# Minibinder changes against an Acinetobacter baumannii uracil-DNA glycosylase family protein

The binder covers a largely hydrophobic surface on a uracil-DNA glycosylase family protein from Acinetobacter baumannii, where the edge of a β-sheet lies between helices. The target sequence may represent one domain of the protein. All structures and binding effects described here are inferred by computation, and none has been observed experimentally.

Target sequence: MRLLPGLIIDSVKADRYTDTSEPFLRASLVEHMRDCKQCNGCDLAGQVHPDIRLGKKMRFMVVSDCPTWEEEKKGKLLEGESAQYVKAAIKENELAVADGYYTTLVKAKKQDKFLTTGQINGCSPHLAKEIELLKPPVIVALGSQSIRYLLPDVKVSLAIS

Starting minibinder, 63 residues: MPRYRIVFVDEGFGVAVYSSDEDEEEVVYEVEYEDGEPPPVTPESRRRALRRAFAIVARILRR

Structure prediction before any mutation:
């Protein structure tokens, strides 16, 4: 099975978390955010790329297809009504919202019902970099396009308008 | 080759965990429709799916 092109993630984990306060890793993540904002890899270049929320440790990663309108407006992921459902589910299971790393398959809000192949191919290397740097022990995939990207062998029905 | 676990929520299809190792987690999958248009996602069904997803995450992290 292949979850990401050219990426192999070692399942051996020392502590079931990644220390995102480690200075070298944190500097790499800051550089990553800059690279995302300067990227010209698809026709969404120039749109707002919401900031990634960094805590001190990461125990899980959450990937959605792209930012929502509210996240674009506020410049931060995990904002708005949709985010409230995610936050509530985390808290109900006695997990901390701050222990999550929140990201997207495509770093800018889609302009149509679905992200295009060109947008996904142009932007998904940024997600692959995040996974390589952070080595998350578990990834939560939200949205059909992020699911298809991460789990190409799993059947996922897409809404067709 | 994949060595990590993915929990996913497909709108209306449910929650699943996928793993390539010998200790596969429980997979929860809901088929949204049989023949015809998929039923609409409601606030309650979304909340239920996300709660299940993060219950699985919590279980994985405590093993």
């Amino acid at each position: 099975m292949r979850l990401l092109p050219g990426l192999i993630i070692d399942s051996v984990k020392a502590d079931r978390y990644t220390d995102t306060s480690e200075p070298f890793l944190r500097a790499s993540l800051v550089e990553h955010m800059r690279d995302c904002k300067q990227c010209n890899g698809c026709d969404l270049a120039g749109q707002v790329h919401p900031d990634i929320r960094l805590g001190k440790k990461m125990r899980f990663m959450v990937v959605s297809d792209c930012p929502t309108w509210e996240e674009e407006k506020k410049g931060k992921l995990l904002e708005g009504e949709s985010a409230q459902y995610v936050k509530a589910a985390i808290k109900e299971n006695e997990l901390a919202v701050a222990d999550g790393y929140y990201t997207t398959l495509v770093k800018a809000k889609k302009q149509d019902k679905f992200l295009t192949t060109g947008q996904i191919n142009g932007c998904s290397p940024h997600l692959a970099k995040e996974i390589e740097l952070l080595k998350p022990p578990v990834i939560v995939a939200l949205g059909s396009q992020s699911i298809r990207y991460l789990l190409p062998d799993v059947k996922v029905s897409l809404a067709i308008s | 080759m994949p060595r990590y676990r993915i929990v996913f929520v497909d709108e209306g299809f449910g929650v699943a965990v996928y793993s390539s190792d010998e200790d596969e987690e429980e997979v929860v999958y809901e088929v949204e429709y049989e023949d015809g248009e998929p039923p609409p996602v409601t606030p309650e069904s979304r909340r239920r799916a996300l709660r299940r997803a993060f219950a699985i995450v919590a279980r994985i992290l405590r093993r």

In the starting model, the binder's first strand pairs with the target's backbone at Ile139 and Ala141. The binder's helix lies alongside, with its Phe54 among the target's Phe60, Val62, Val86, Ala89, Ile90, Asn93, Leu95 and Val140. Each mutant is made from, and compared with, the best design so far, called the parent. Changes always refer to binder positions.

## Y4F + R62Y

Binder Tyr4, in the loop before the first strand, rests against target Leu3 and Ile9. Arg62, at the end of the binder's helix, has no lasting contact with the target.

The modelled interface is about as good as before, and the parent is kept. In a shifted pose, Phe4 lies against target Ile139 and Tyr62 against target Arg59. The new aromatic contacts may simply make up for the ones given up.

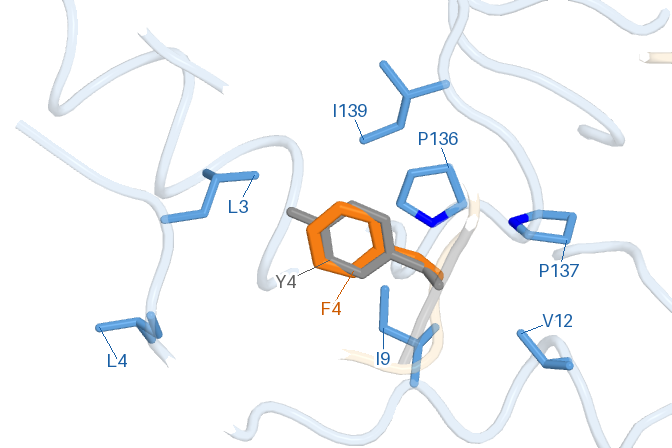
Y4F near target Leu3, Ile9 and Ile139, with the old side chain in gray, the new one in orange and target residues in blue. These views use one predicted model apiece and draw its polar contacts as dashes; the discussion ignores those that don't recur across predictions.

## R5K + R51K

Binder Arg5, in the first strand, forms a backbone hydrogen bond with target Ile139. Arg51, in the helix, makes a salt bridge with target Glu92 and bonds through its backbone to target Asn93.

Swapping in the lysines leaves the modelled interaction essentially unchanged, so neither is adopted. The pose shifts and the salt bridge disappears, but the backbone bonds survive. That bridge seems dispensable, as solvent-exposed charge pairs often are.

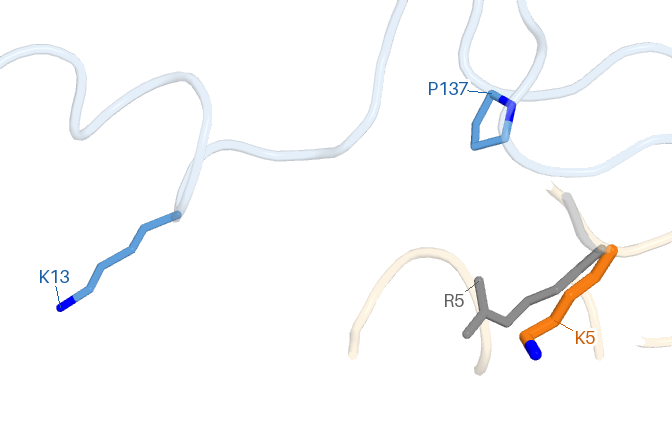
R5K beside target Lys13 and Pro137.

## R3I + A55L

Binder Arg3, in the opening loop, leans on target Ile9, while Ala55 in the helix only grazes target Asn93.

There is no real gain or loss in the modelled interface, and the parent stays. The binder moves somewhat, Ile3 finds no steady partner, and Leu55 still only brushes Asn93. Added hydrophobic bulk probably offers little unless the target buries it.

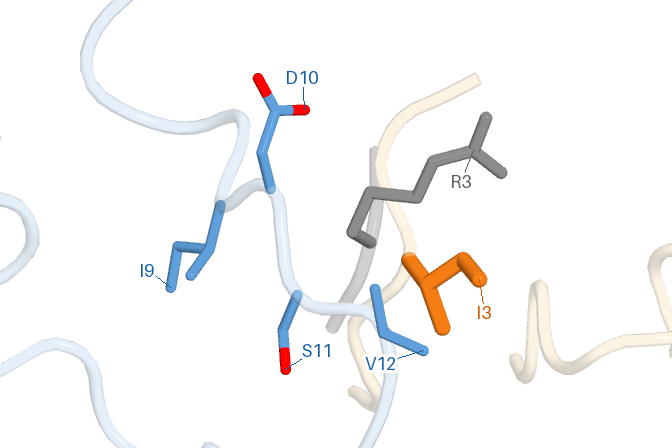
R3I with target Ile9, Asp10, Ser11 and Val12.

## V9I + Y18H

Binder Val9, in the first strand, pairs its backbone with target Ala141 and touches target Leu142. Tyr18, in the second strand, sits against target Leu151.

The modelled interaction holds level, and the pair is set aside. After a shift in pose, Ile9 makes only light contact with target Ile147, and His18 with Leu151. The thinner contacts do not explain why nothing is lost overall.

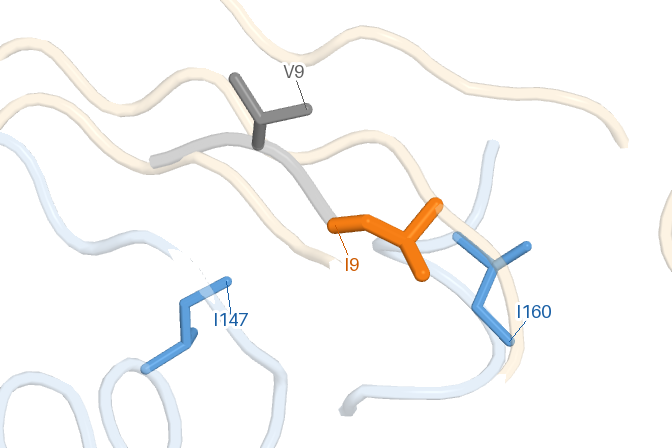
V9I near target Ile147 and Ile160, with the parent superimposed on the mutant's pose.

## S19D

Ser19 lies in the binder's second strand and has no steady contact with the target.

This mutant's modelled interface is on a par with the parent's, which is retained. Asp19 is also without a partner, although the pose shifts and binder Tyr29 now packs against target Leu158 and bonds to its backbone. The added negative charge appears to be tolerated away from the interface.

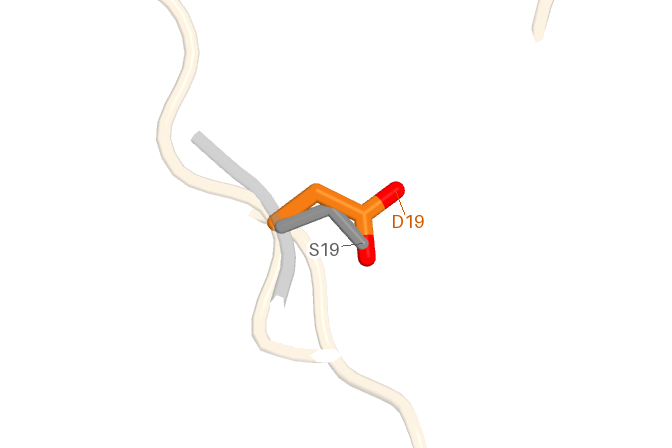
S19D, with no target residue near enough to show.

## V9I + A16Y + S19D

Binder Val9 bonds to the backbone of target Ala141 and packs against target Leu142. Ala16 and Ser19, both in the second strand, make no lasting target contact.

The modelled interface improves, and this mutant becomes the parent. Ile9 lightly touches target Ala141, Leu142 and Ile147, while Tyr16 and Asp19 have no steady partners. As the pose shifts, binder Arg5 gains a backbone bond with target Pro137, and binder Arg46 leaves target Tyr85.

Isoleucine and tyrosine both favor β-strands, so a firmer sheet that pairs further along the target's edge is a plausible cause. S19D made no difference alone, but no single change can be credited.

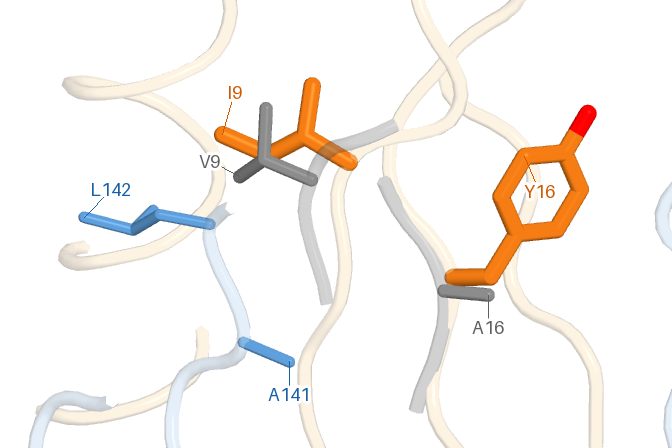
V9I and A16Y with target Ala141 and Leu142.

## I56V

Ile56 is in the binder's helix and has no steady partner on the target. Valine is shorter by a methylene group.

The modelled interaction gets stronger, and I56V is carried forward. Val56 makes no steady target contact either, but elsewhere binder Asp10 now meets target Leu158 and Ala159, and binder Tyr16 meets target Val156. The effect is presumably indirect, perhaps through the way the helix settles against the binder's own sheet.

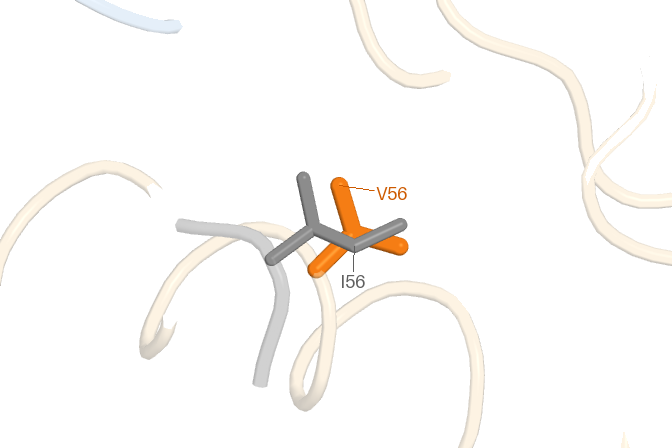
I56V, with no target residue within drawing range.

## I9S

In the current parent, binder Ile9 pairs its backbone with target Ala141 and packs against target Leu142.

With serine here, the modelled interface deteriorates sharply, and the change is dropped. Ser9 merely skims target Ala141, Gly143 and Ile147. The pose shifts, binder Phe8 loses target Val154, and binder Asp10 loses its packing on target Leu158 and its bond to the backbone of Ala159.

Valine and isoleucine are both hydrophobic and β-branched. Small, polar serine probably supports this end of the strand much less well.

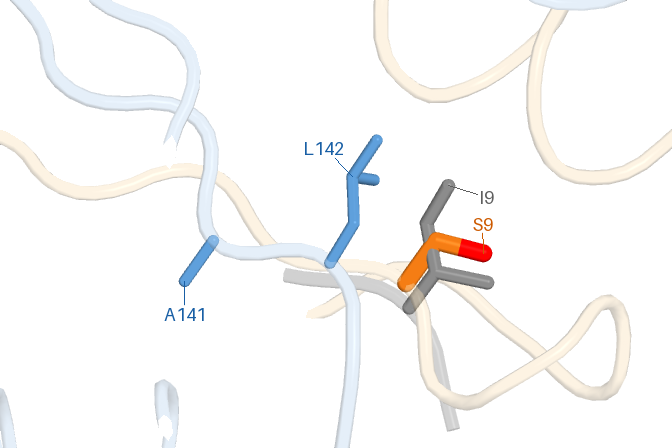
I9S next to target Ala141 and Leu142.

## F8Q + I9V + A55S

Binder Phe8, in the first strand, nestles among target Ile147, Leu151, Val154 and Val156. Ile9 contacts target Ala141 and Leu142, and Ala55 in the helix is just within reach of target Asn93.

The modelled interaction gets much weaker, so the parent stands. Of the phenylalanine's partners, Gln8 keeps only Ile147. Val9 preserves the contacts of Ile9, and Ser55 bonds through its backbone to Asn93. In the shifted pose, binder Phe13, Tyr16 and Glu25 come away from target Ala159, Val156 and Val154, respectively.

A polar amide in a hydrophobic patch is the likeliest cause, although F8Q is not tested alone.

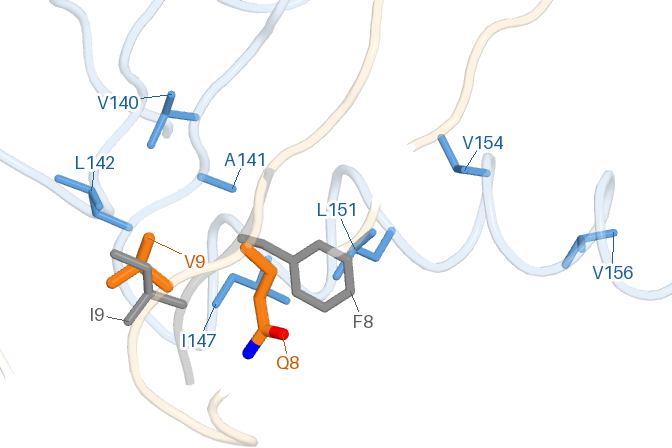
F8Q and I9V with target Ala141, Leu142, Ile147, Leu151, Val154 and Val156.

## D10E + Y16V + E32V

Binder Asp10, in the first strand, lies against target Leu158 and Ala159 and bonds to the latter's backbone. Tyr16, in the second strand, touches target Val156, and Glu32, in a loop, has no steady contact.

Together these changes make the modelled interface deteriorate, and they are discarded. The binder docks differently, with Val16 now pairing with target Ile139 and packing on it and Leu151. Glu10 only brushes target Pro5, and Val32 brushes target Val156 and Ser157. The second strand seems to take over the target's sheet edge in a less favorable arrangement, though which change drives this is unclear.

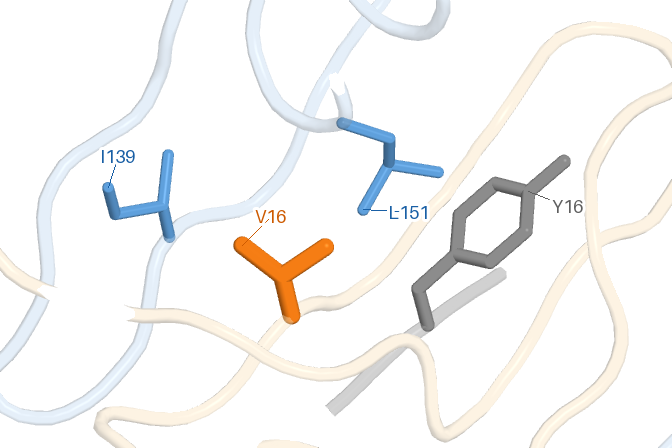
Y16V near target Ile139 and Leu151, with the parent overlaid on the mutant's pose.

## R5I

Binder Arg5 now forms backbone hydrogen bonds with target Pro137 and Ile139.

Isoleucine gives a weaker modelled interaction and is not kept. Ile5 retains the bond with Ile139 but not the one with Pro137. The pose shifts, and binder Arg47 gains a hydrogen bond to target Tyr85, while binder Phe8 loses target Val154 and binder Asp10 loses target Ala159.

The lost Pro137 bond involves only backbone atoms, so the side chain presumably acts indirectly. Since lysine was tolerated in an earlier parent, a long, flexible, charged residue may suit this spot better than a branched hydrophobic one.

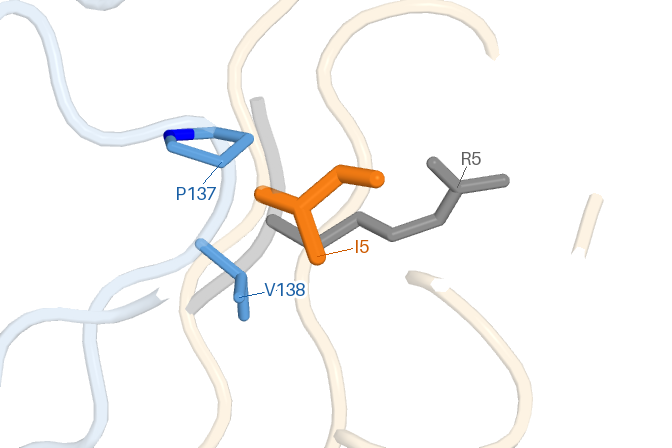
R5I beside target Pro137 and Val138.

## R5L + F8W

Binder Arg5 pairs with target Pro137 and Ile139, and binder Phe8 fills the patch formed by target Ile147, Leu151, Val154 and Val156.

The modelled interface deteriorates, leaving the parent in place. Leu5 hardly reaches Ile139, and Trp8 makes only glancing contact with target Ala141 and Ile147. With the pose shifted, binder Asp10 parts from target Leu158 and Ala159, and binder Arg59 meets target Ile9.

Tryptophan may be too large to let the strand lie flush. However, a hydrophobic residue at position 5 was already unfavorable alone, so the blame cannot be divided.

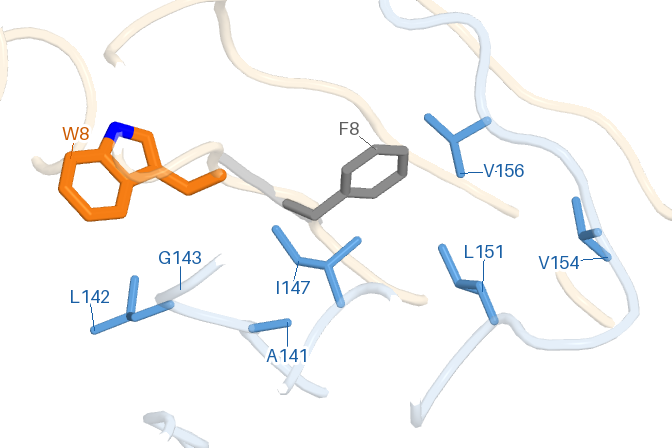
F8W among target Ala141, Ile147, Leu151, Val154 and Val156.

## P2L + R51Y + L61A

Binder Pro2, in the opening loop, has no lasting contact. In the helix, Arg51 bonds through its backbone to target Asn93, and Leu61 rests on target Arg59 and Val138.

This combination weakens the modelled interaction and is not carried forward. Leu2 reaches target Ile9, and Tyr51 keeps the backbone bond while packing against target Glu92 and Asn93. Binder Val7 also gains target Val140, and binder Arg62 forms a salt bridge with target Glu94. Ala61, however, only grazes target Arg16 and Arg59.

Losing leucine's cover over Val138 may outweigh all these additions, though L61A is not isolated.

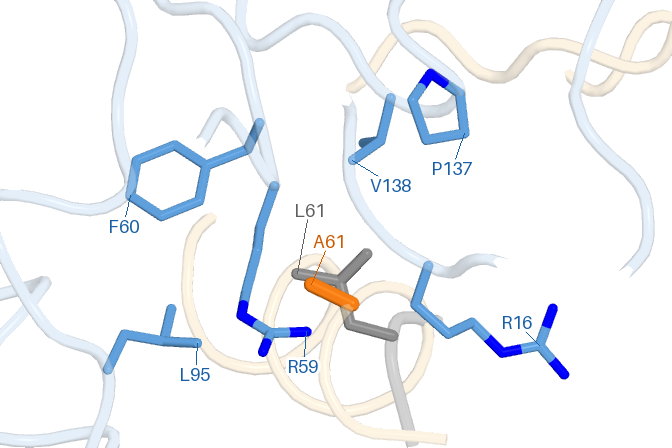
L61A with target Arg16, Arg59, Phe60, Leu95 and Val138.

## V7T

Binder Val7 sits midway along the first strand, its backbone bonded to target Ile139 and Ala141. Threonine has nearly the same shape, with a hydroxyl in place of a methyl.

The result is a far weaker modelled interaction, and valine stays. The binder adopts a different pose in which Thr7 has no steady target contact. Pairing the strands probably buries this side chain, and a hydroxyl would then give up water without finding a replacement partner.

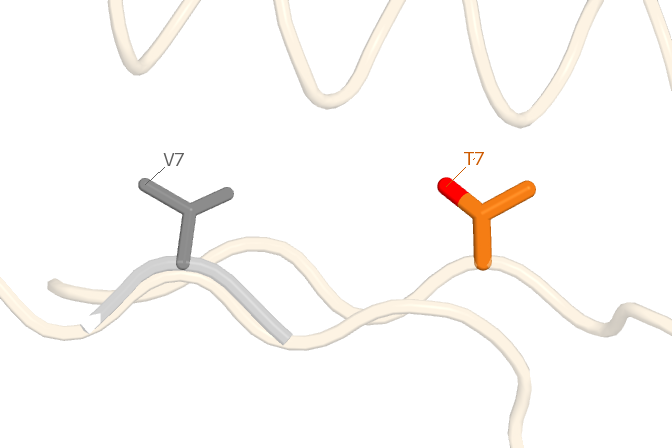
V7T with the parent superimposed on the mutant's pose and no target residue close enough to show.

## E25I + E37R

Binder Glu25, in the third strand, lies against target Val154. Glu37 is in a loop and has no steady target contact.

The modelled interface improves, making this mutant the parent. Neither Ile25 nor Arg37 keeps up a contact with the target. Binder Tyr18 gains target Pro152 and binder Leu50 gains target Leu142. Meanwhile binder Phe8 loses target Val154, and binder Ile9 and Asp10 lose their bonds to the backbones of target Ala141 and Ala159.

These contacts do not readily explain the gain, which might come from a steadier third strand or a less negative binder. They do suggest that the contacts with Val154 and Ala159 are not essential.

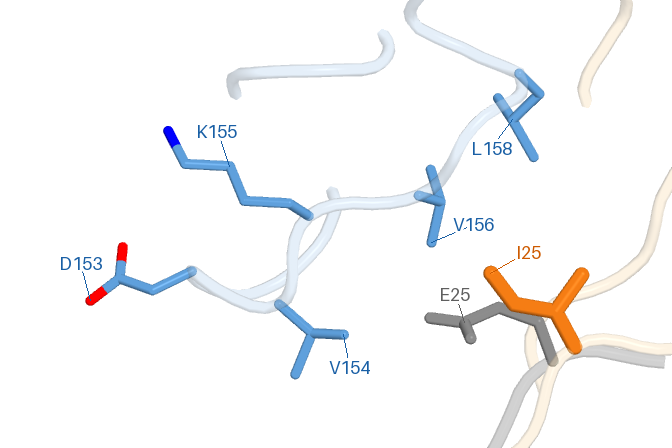
E25I near target Asp153, Val154, Lys155, Val156 and Leu158.

## A55K + A58R + L61M

All of these positions are in the binder's helix. Ala55 bonds through its backbone to target Asn93, Ala58 touches target Leu95, and Leu61 covers target Arg59 and Val138.

The modelled interaction is neither clearly stronger nor weaker, and the parent is retained. Lys55 keeps the backbone bond, and Arg58 still touches Leu95 while adding packing and a salt bridge with target Glu94. Met61 lies against target Arg59, Phe60 and Leu95. Methionine seems able to stand in for leucine, trading Val138 for other hydrophobic partners, and the extra charge pair brings no evident benefit.

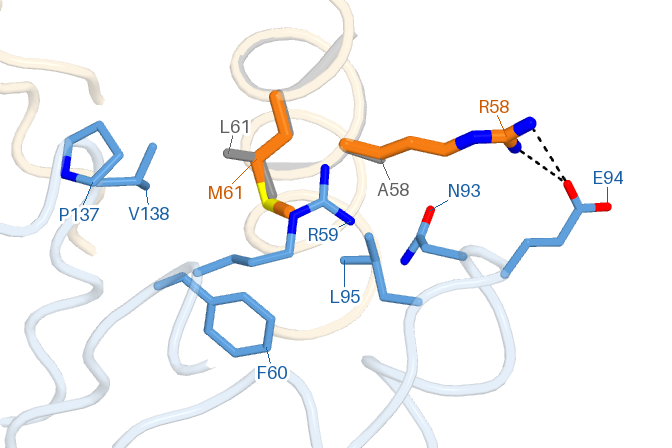
L61M and A58R with target Arg59, Phe60, Glu94, Leu95 and Val138.

## The resulting design

The best design overall is the E25I + E37R mutant, which carries V9I, A16Y, S19D, E25I, E37R and I56V relative to the start.

Final sequence: MPRYRIVFIDEGFGVYVYDSDEDEIEVVYEVEYEDGRPPPVTPESRRRALRRAFAVVARILRR

Its modelled interface is far better than the starting one and is predicted with confidence. None of the changed residues makes a steady target contact in this model, so they probably act by supporting the binder's fold and pose.

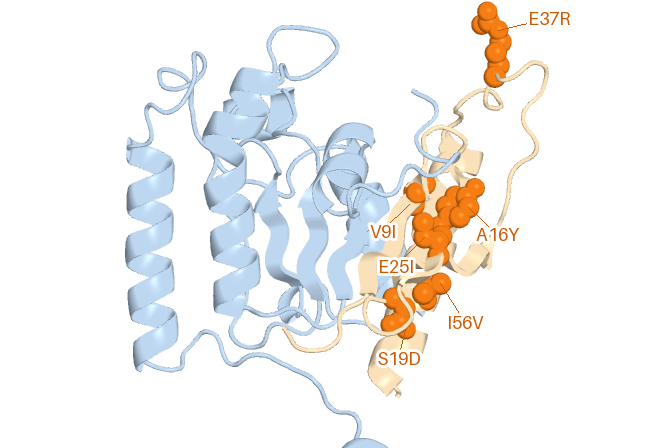
The final complex, with the target in pale blue, the binder in pale orange and the side chains that differ from the start as orange spheres.

## What this target wants from a binder

The predictions favor a strand that pairs with target Pro137, Ile139 and Ala141 through binder positions 5 and 7. Position 7 prefers valine to polar threonine, and position 9 does well with isoleucine or valine. Position 5 suits arginine, and probably lysine, even though target Arg16 brings a like charge close by. Binder Ile6, Phe8 and Tyr18 cover the hydrophobic patch of target Ile147, Leu150, Leu151 and Pro152, and phenylalanine is the best-supported choice at position 8.

On the helix, the models place binder Phe54 in the hydrophobic pocket around target Phe60, Val86, Ile90 and Val140. Binder Leu50, Val57, Ala58, Ile60 and Leu61 extend the packing, and Arg46 and Arg47 lie on target Tyr85. Phe54 is never varied, so its importance rests on contacts alone. Position 61 appears to want a sizeable hydrophobic residue such as leucine or methionine.

The predictions disfavor polar replacements at positions 7 and 9 and hydrophobic ones at position 5. Less certainly, they also disfavor glutamine or tryptophan at position 8 and alanine at position 61. Salt bridges to target Glu92 or Glu94 show no clear predicted benefit, whereas positions just outside the interface are worth exploring.